Student: The target is the protein component of bacterial ribonuclease P: MGKVTGRDRHASLLKRGLRIKKGPFEIIYLYEKTEIPCLAFAIPKKFGTAVQRNRIRRQCREAFRQVVRYDPKSIREGNYLIKIHSKPSEEFNLEIVLKEALNELFE

The starting minibinder is: SLRILAEANLQVWIEYFMENGGDSDERKVLILLIDAFEAKDYEGMILFSGILAEPYPEYYRESLAEKLAAAEAAANQ

Computed backbone of the complex, before any changes:
């Protein structure tokens, strides 16, 4: 699992990416020949301190890693921006919601 | 130079949106900023950056200073 790097790649993702909203998440995806999925996370400052936001990033990254490990056919190469637009309540299953969002995005 | 200033402004907002996201109105302005960048319209980039900065004056000032300092360091290579 890679990182989304470079100003031009970020600009393209933000401008041209396909969007899907599912639960507390919005996923923005843009195809690029990367051979592996590349990942970035947007967590608004209003959701907590830097420590709290980093914990959420870590949880989201782990959920994505689990989807890649257990359902690799549902993951396409390219660039992903995963946004939190509402605070997830408690320890609900991020992996299941993420799988559902990815399946809907790629139908 | 105007190009350096405009590109620093672009980097401020690219970084903001990649880290925080934004609402639909903010995204529309960001797209205009990116369109201006692709067209090399440096004055347009600064204009749209100013619109994005209105609710975030402290973030904008601090982030822009950081980006300009980085651009100045790179130009001396």
């Amino acid at each position: 699992m890679g990182k989304v790097t470079g100003r031009d790649r970020h600009a393209s993702l933000l401008k041209r990416g396909l969007r899907i909203k599912k639960g507390p998440f919005e996923i923005i995806y843009l195809y690029e020949k990367t051979e592996i999925p590349c990942l970035a996370f947007a967590i608004p400052k209003k959701f907590g301190t830097a420590v709290q936001r980093n914990r959420i990033r870590r949880q989201c990254r782990e959920a994505f890693r689990q989807v890649v490990r257990y359902d690799p056919k549902s993951i396409r190469e390219g660039n992903y921006l995963i946004k939190i637009h509402s605070k997830p309540s408690e320890e609900f299953n991020l992996e299941i919601v993420l799988k559902e969002a990815l399946n809907e995005l790629f139908e | 130079s105007l190009r350096i200033l405009a590109e620093a402004n672009l980097q401020v907002w690219i970084e903001y949106f990649m880290e925080n996201g934004g609402d639909s109105d903010e995204r529309k302005v960001l797209i205009l900023l990116i369109d201006a960048f692709e067209a090399k319209d440096y004055e347009g980039m600064i204009l749209f950056s100013g619109i994005l900065a209105e609710p975030y004056p402290e973030y904008y000032r601090e982030s822009l200073a950081e980006k300009l300092a980085a651009a100045e360091a790179a130009a001396n290579q």

Tutor: All structures and binding changes here are computed, and none is confirmed by measurement.

Student: Are the binder edits Met18 to Ile and Arg27 to Trp bad news for binding?

Tutor: Yes, very bad news, by prediction. Binder Met18 lies against target His10, Leu14 and Leu81, and binder Arg27 against target Arg19. The edited design has no reliable placement. Branched isoleucine may fit that patch less well than flexible methionine, but either edit could be responsible.

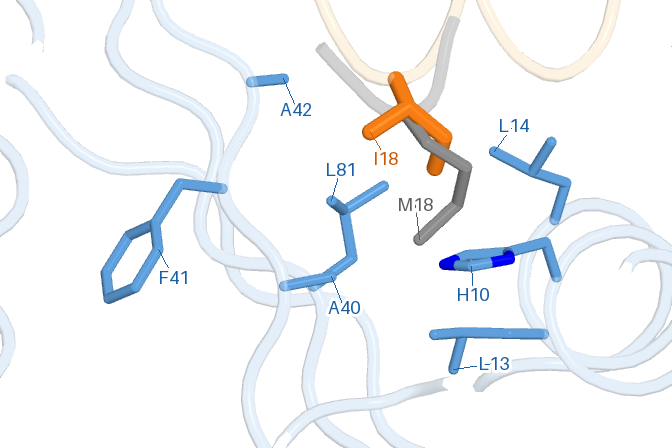
Met18 to Ile, old side chain gray and new orange, with target residues including His10, Leu14 and Leu81 in blue. These views use one predicted model apiece and draw its polar contacts as dashes; some don't hold up in repeat predictions, and the text doesn't count them.

Student: If the incumbent, still the starting design, acquires Gly22 to Tyr, which way does binding move?

Tutor: Sharply downward, the prediction says. This loop glycine only grazes target Lys83, and with tyrosine no clear pose emerges. The loop may need glycine's smallness or backbone freedom.

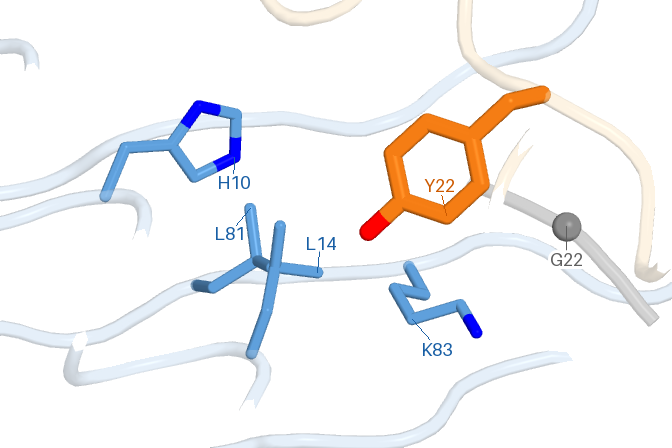
Gly22 to Tyr, with target Leu14, Leu81 and Lys83.

Student: Any benefit from Gln11 to Asp with Asp35 to Glu?

Tutor: Yes, a predicted benefit, and this becomes the incumbent. In binder helix 1, Gln11 hardly reaches target Arg7, whereas Asp11 forms a salt bridge with it, and binder Glu7 now rests against it too. In helix 2, Glu35 keeps the bridge to target Lys15 and adds packing. The new charge pair plausibly helps, though neither edit is isolated.

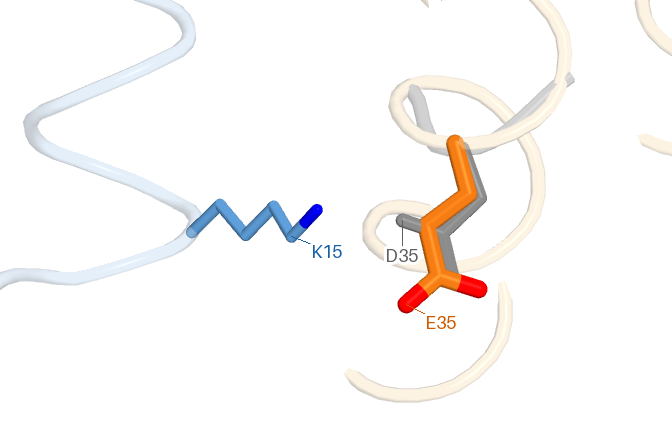
Asp35 to Glu, with target Lys15.

Student: Is Asp11 to Gln with Tyr59 to Asp neutral?

Tutor: No, it is predicted to be highly detrimental, with no dependable pose. Glutamine lacks the charge that pairs with target Arg7. Binder Tyr59, in helix 4, has no lasting target contact, so any harm there may come through the fold.

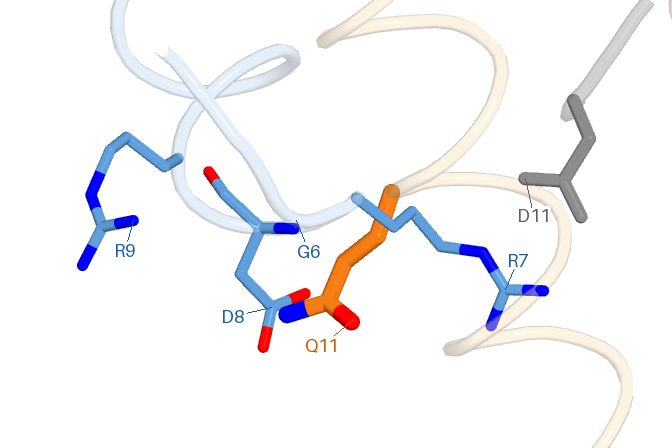
Asp11 to Gln, overlaid on the incumbent's pose, with target Arg7 and Asp8.

Student: Is Leu10 to Gln with Glu35 to Pro bad news?

Tutor: Yes, predicted binding is far worse, and the placement is uncertain. Binder Leu10 offers target Arg7 a nonpolar surface, which glutamine makes polar. Proline cannot form the salt bridge to target Lys15 and may distort helix 2.

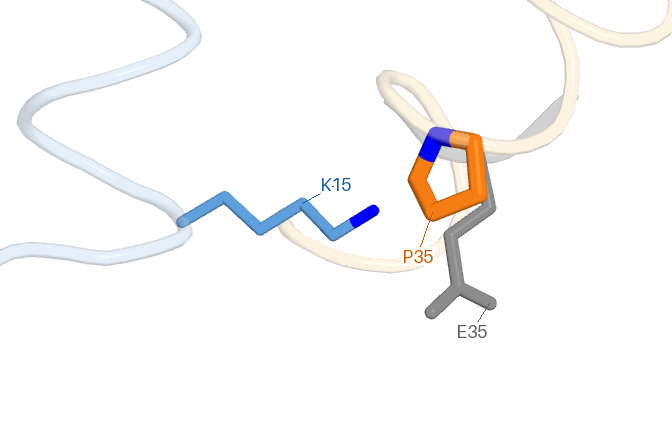
Glu35 to Pro, overlaid on the incumbent's pose, with target Lys15.

Student: Suppose the incumbent acquires Ile31 to Val and Ile34 to Arg. Where does binding go?

Tutor: Far downward in the model, with no settled pose. Both isoleucines lean on target Lys15, and binder Ile34 also covers target Ala11. Valine shortens one contact surface, while arginine may be repelled by that lysine.

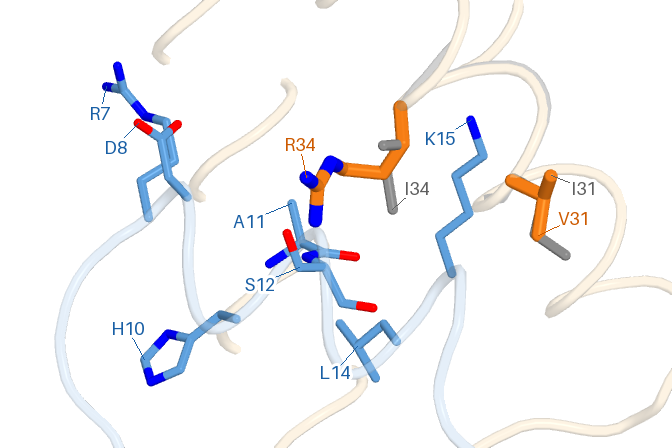
Ile31 to Val and Ile34 to Arg, overlaid on the incumbent's pose, with target Ala11 and Lys15.

Student: Any gain from Asn20 to Tyr with Glu38 to Ala?

Tutor: None; the pair is a severe predicted liability. Binder Asn20 touches target Pro44 and hydrogen-bonds to the backbone of target Lys45, while binder Glu38 pairs with target Lys15. The edits probably sacrifice these polar links, though the new pose is unreliable.

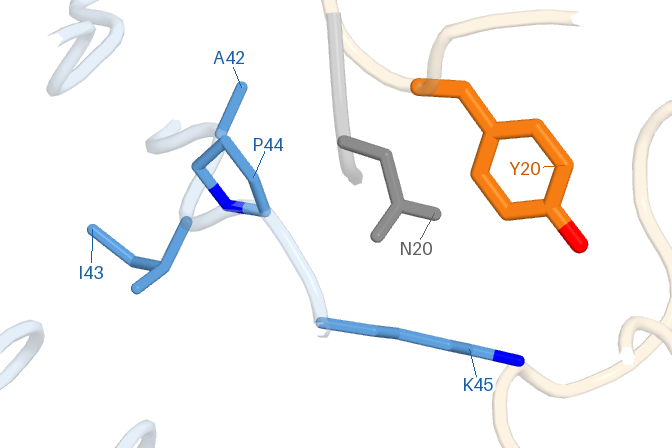
Asn20 to Tyr, overlaid on the incumbent's pose, with target Pro44 and Lys45.

Student: Is Gly21 to Trp a neutral edit?

Tutor: No, it is predicted to be detrimental. This loop glycine skims target Ala42 and Lys83. Tryptophan reaches target Arg19 and Ile28, but binder Glu19 loses its backbone hydrogen bond to target Ile43, and packing against target Ala11 and Pro44 disappears. The bulk seems to displace helix 1.

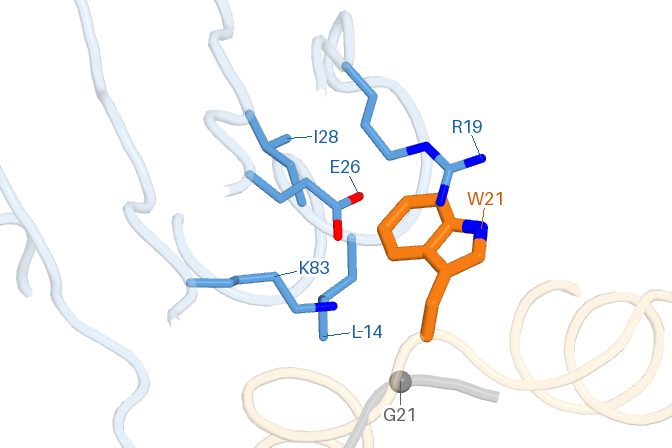
Gly21 to Trp, with the incumbent overlaid on the new pose beside target Arg19 and Ile28.

Student: Do Trp13 to Ile and Arg27 to Gln spell bad news?

Tutor: Yes, modelled binding falls steeply, leaving no trustworthy pose. Binder Trp13 makes no steady target contact but may support the fold. Glutamine removes a positive charge near target Arg19, so the contacts do not readily explain the loss.

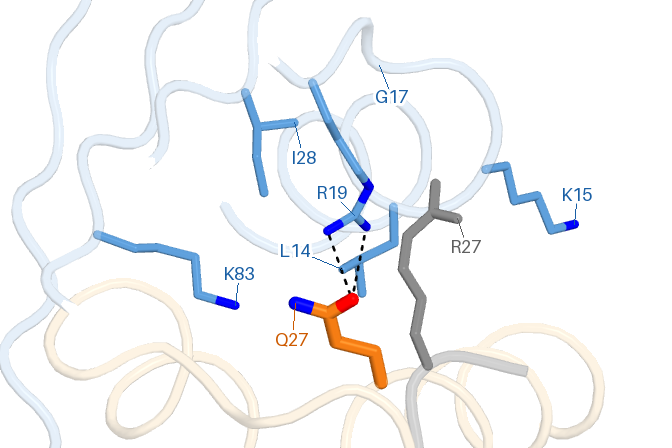
Arg27 to Gln, with target Leu14, Lys15 and Arg19.

Student: With Leu10 to Arg and Glu19 to Pro, which direction does binding take?

Tutor: Steeply downward, as computed, and the placement is unresolved. Arginine puts a positive charge where leucine meets target Arg7. Proline may disrupt the backbone hydrogen bond to target Ile43.

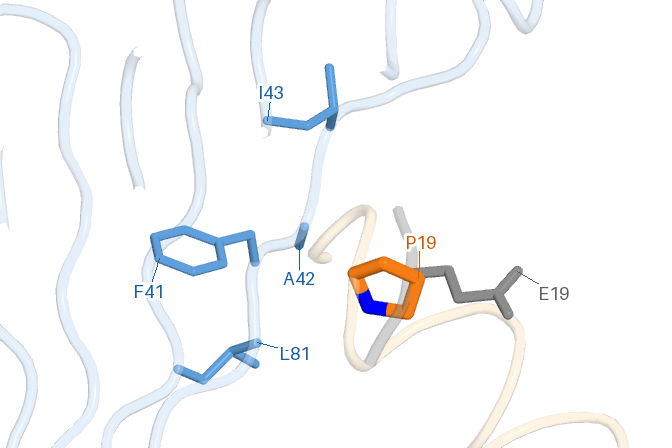
Glu19 to Pro, overlaid on the incumbent's pose, with target Ala42 and Ile43.

Student: Any benefit from Leu32 to Lys with Phe37 to Tyr?

Tutor: Yes, a predicted gain, and both are carried forward. Binder Tyr37 keeps the ring against target Arg7 and adds a hydrogen bond to target Asp8, although binder Glu35 loses its salt bridge. Neither residue at binder position 32 steadily contacts the target. The new hydroxyl is a plausible cause, but the edits are not separated.

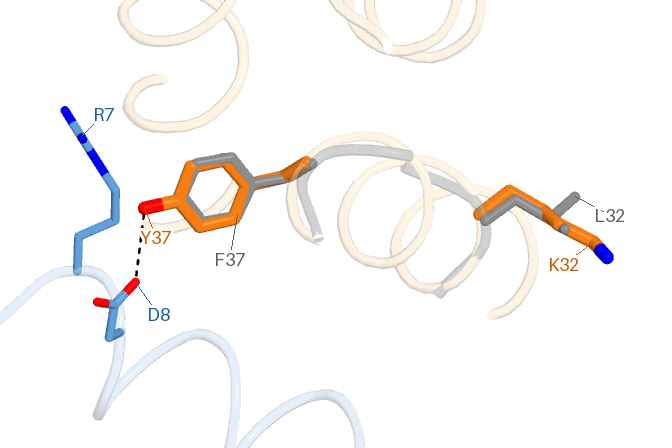
Phe37 to Tyr and Leu32 to Lys, with target Arg7 and Asp8.

Student: Is Arg27 to His with Ile34 to Thr neutral?

Tutor: No, it is strongly detrimental in the prediction, with no convincing pose. Histidine shortens the side chain beside target Arg19. Threonine, smaller and more polar than isoleucine, may cover target Ala11 and Lys15 poorly.

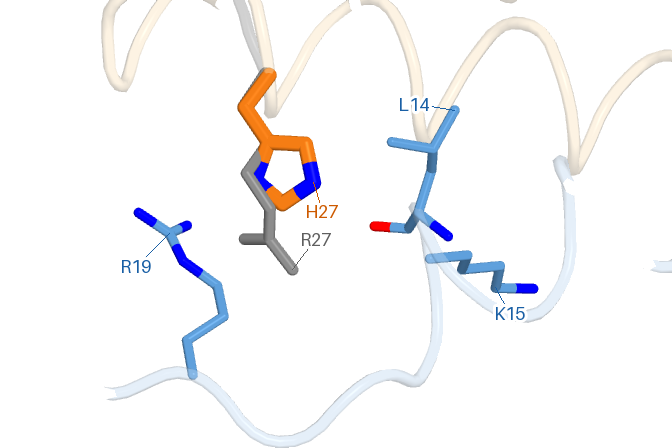
Arg27 to His, overlaid on the incumbent's pose, with target Leu14 and Arg19.

Student: Are Phe17 to Tyr and Gly21 to Tyr bad news?

Tutor: Yes, predicted binding weakens. Binder Tyr17 still touches target Leu14 and gains a backbone hydrogen bond with target Lys83. Binder Tyr21 settles against target Glu26, Lys83 and His85. Yet the bond to target Ile43 disappears, as do binder Gly22's bond to target Lys83 and binder Leu30's packing. Loop bulk again seems to cost existing contacts.

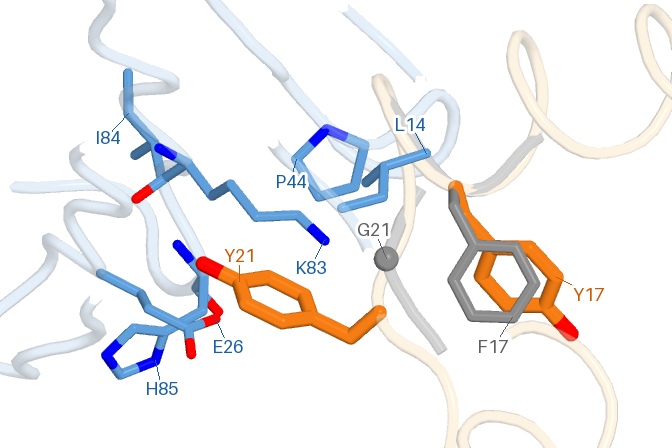
Phe17 to Tyr and Gly21 to Tyr, with the incumbent overlaid on the new pose beside target Leu14, Lys83 and His85.

Student: If the incumbent takes Ile14 to Leu, where does binding move?

Tutor: Upward, by prediction, making this the incumbent. Binder Leu14 retains isoleucine's contacts with target His10 and Ala11 and also reaches target Arg7. Branching farther from the backbone probably improves the fit.

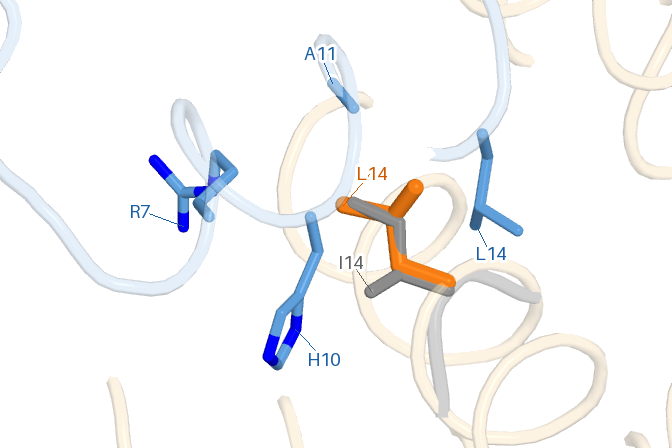
Binder Ile14 to Leu, with target Arg7, His10 and Ala11.

Student: Any benefit from Glu35 to Asp?

Tutor: Neither benefit nor harm is predicted, so the incumbent stays. Glutamate now only brushes target Lys15, whereas aspartate forms a salt bridge. That bridge apparently adds little, perhaps because water competes for the charges.

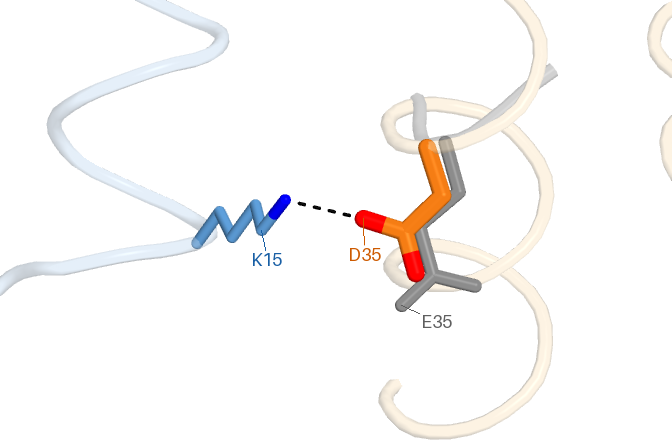
Glu35 to Asp, with target Lys15.

Student: Is Arg27 to Gln together with Glu35 to Asp neutral?

Tutor: No, it is beneficial in the model, and both edits are kept. Binder Gln27 trades a like-charge encounter with target Arg19 for a hydrogen bond to the backbone of target Leu14. Binder Asp35 pairs with target Lys15, while binder Asn20 loses its hydrogen bond. Since Asp35 alone is neutral, glutamine probably supplies the gain, which also casts suspicion on its earlier partner, Trp13 to Ile.

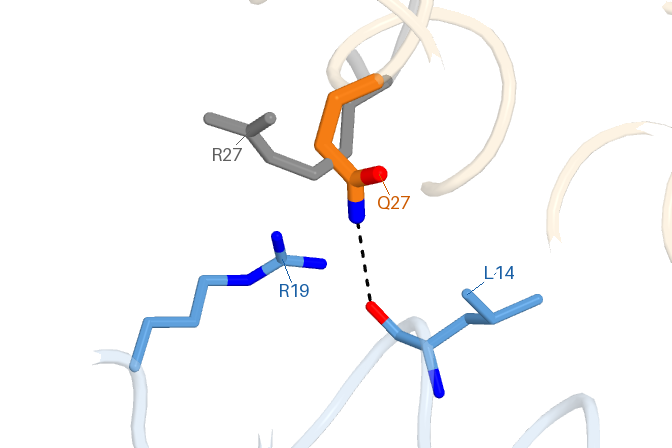
Arg27 to Gln, with target Leu14 and Arg19.

Student: Is Ile31 to Asp with Lys67 to Ala bad news?

Tutor: Yes, expected binding drops. Binder Asp31 still touches target Lys15, but binder Glu38 loses its bridge to that lysine, perhaps because the acids compete. Binder position 67, in helix 4, has no stable target contact either way.

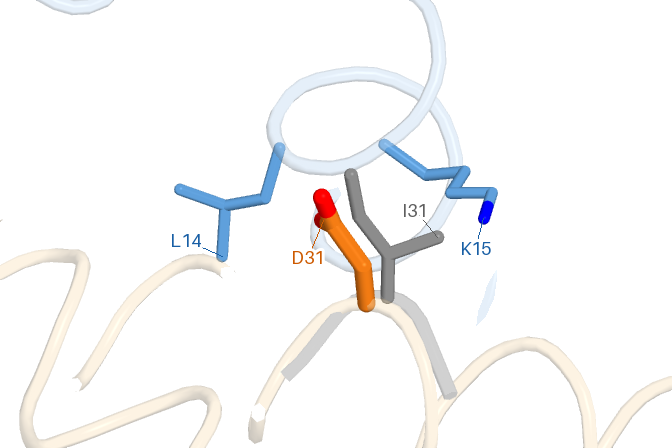
Ile31 to Asp, with target Leu14 and Lys15.

Student: Given Gly22 to Phe and Gln27 to Asp, which way does binding go?

Tutor: Far downward, the prediction says. Binder Phe22 presses on target Leu14 and Lys83. Binder Asp27 swaps glutamine's hydrogen bond for bridges to target Arg19 and Lys83, but approaches the negative target Glu26. Meanwhile, helix 1 loses its contacts with target Ala11 and Ile43. Crowding and repulsion may outweigh the additions.

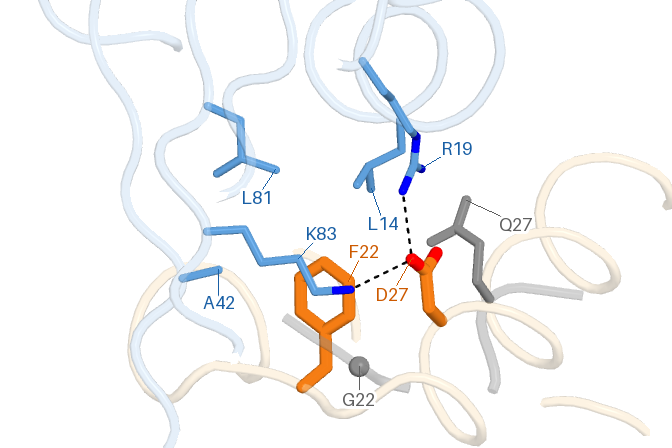
Gly22 to Phe and Gln27 to Asp, with target Leu14, Arg19 and Lys83.

Student: Which design ranks highest overall?

Tutor: The one carrying Gln11 to Asp, Ile14 to Leu, Arg27 to Gln, Leu32 to Lys and Phe37 to Tyr. It has a confidently modelled interface and is predicted to bind far better than the start: SLRILAEANLDVWLEYFMENGGDSDEQKVLIKLIDAYEAKDYEGMILFSGILAEPYPEYYRESLAEKLAAAEAAANQ

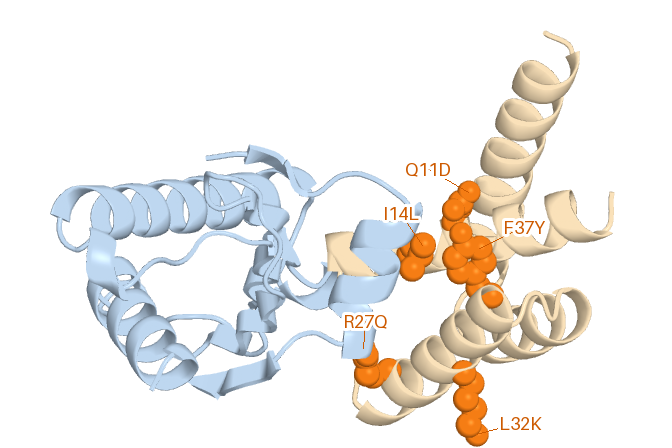
The final complex, target pale blue and binder pale orange, with side chains that differ from the start as orange spheres.

Student: What does this target want from a binder?

Tutor: The predictions favor a nonpolar center on two binder helices: Leu10, Leu14, Phe17, Met18, Leu30, Ile31 and Ile34, covering the target helix from Arg7 to Lys15. Around it they favor acids, with binder Glu7 and Asp11 facing target Arg7, and binder Glu38 and either Asp35 or Glu35 facing target Lys15. Binder Tyr37 and Gln27 supply uncharged hydrogen-bond partners for target Asp8 and the target Leu14 backbone.

They also favor keeping binder Gly21 and Gly22, along with the backbone bond between binder Glu19 and target Ile43. Aromatic bulk in that loop fares poorly even when it adds contacts. Less certainly, since the evidence comes from paired edits, they disfavor prolines in the contact helices, polar replacements in the center, losing binder Trp13, and positive charges beside the target's arginines and lysines.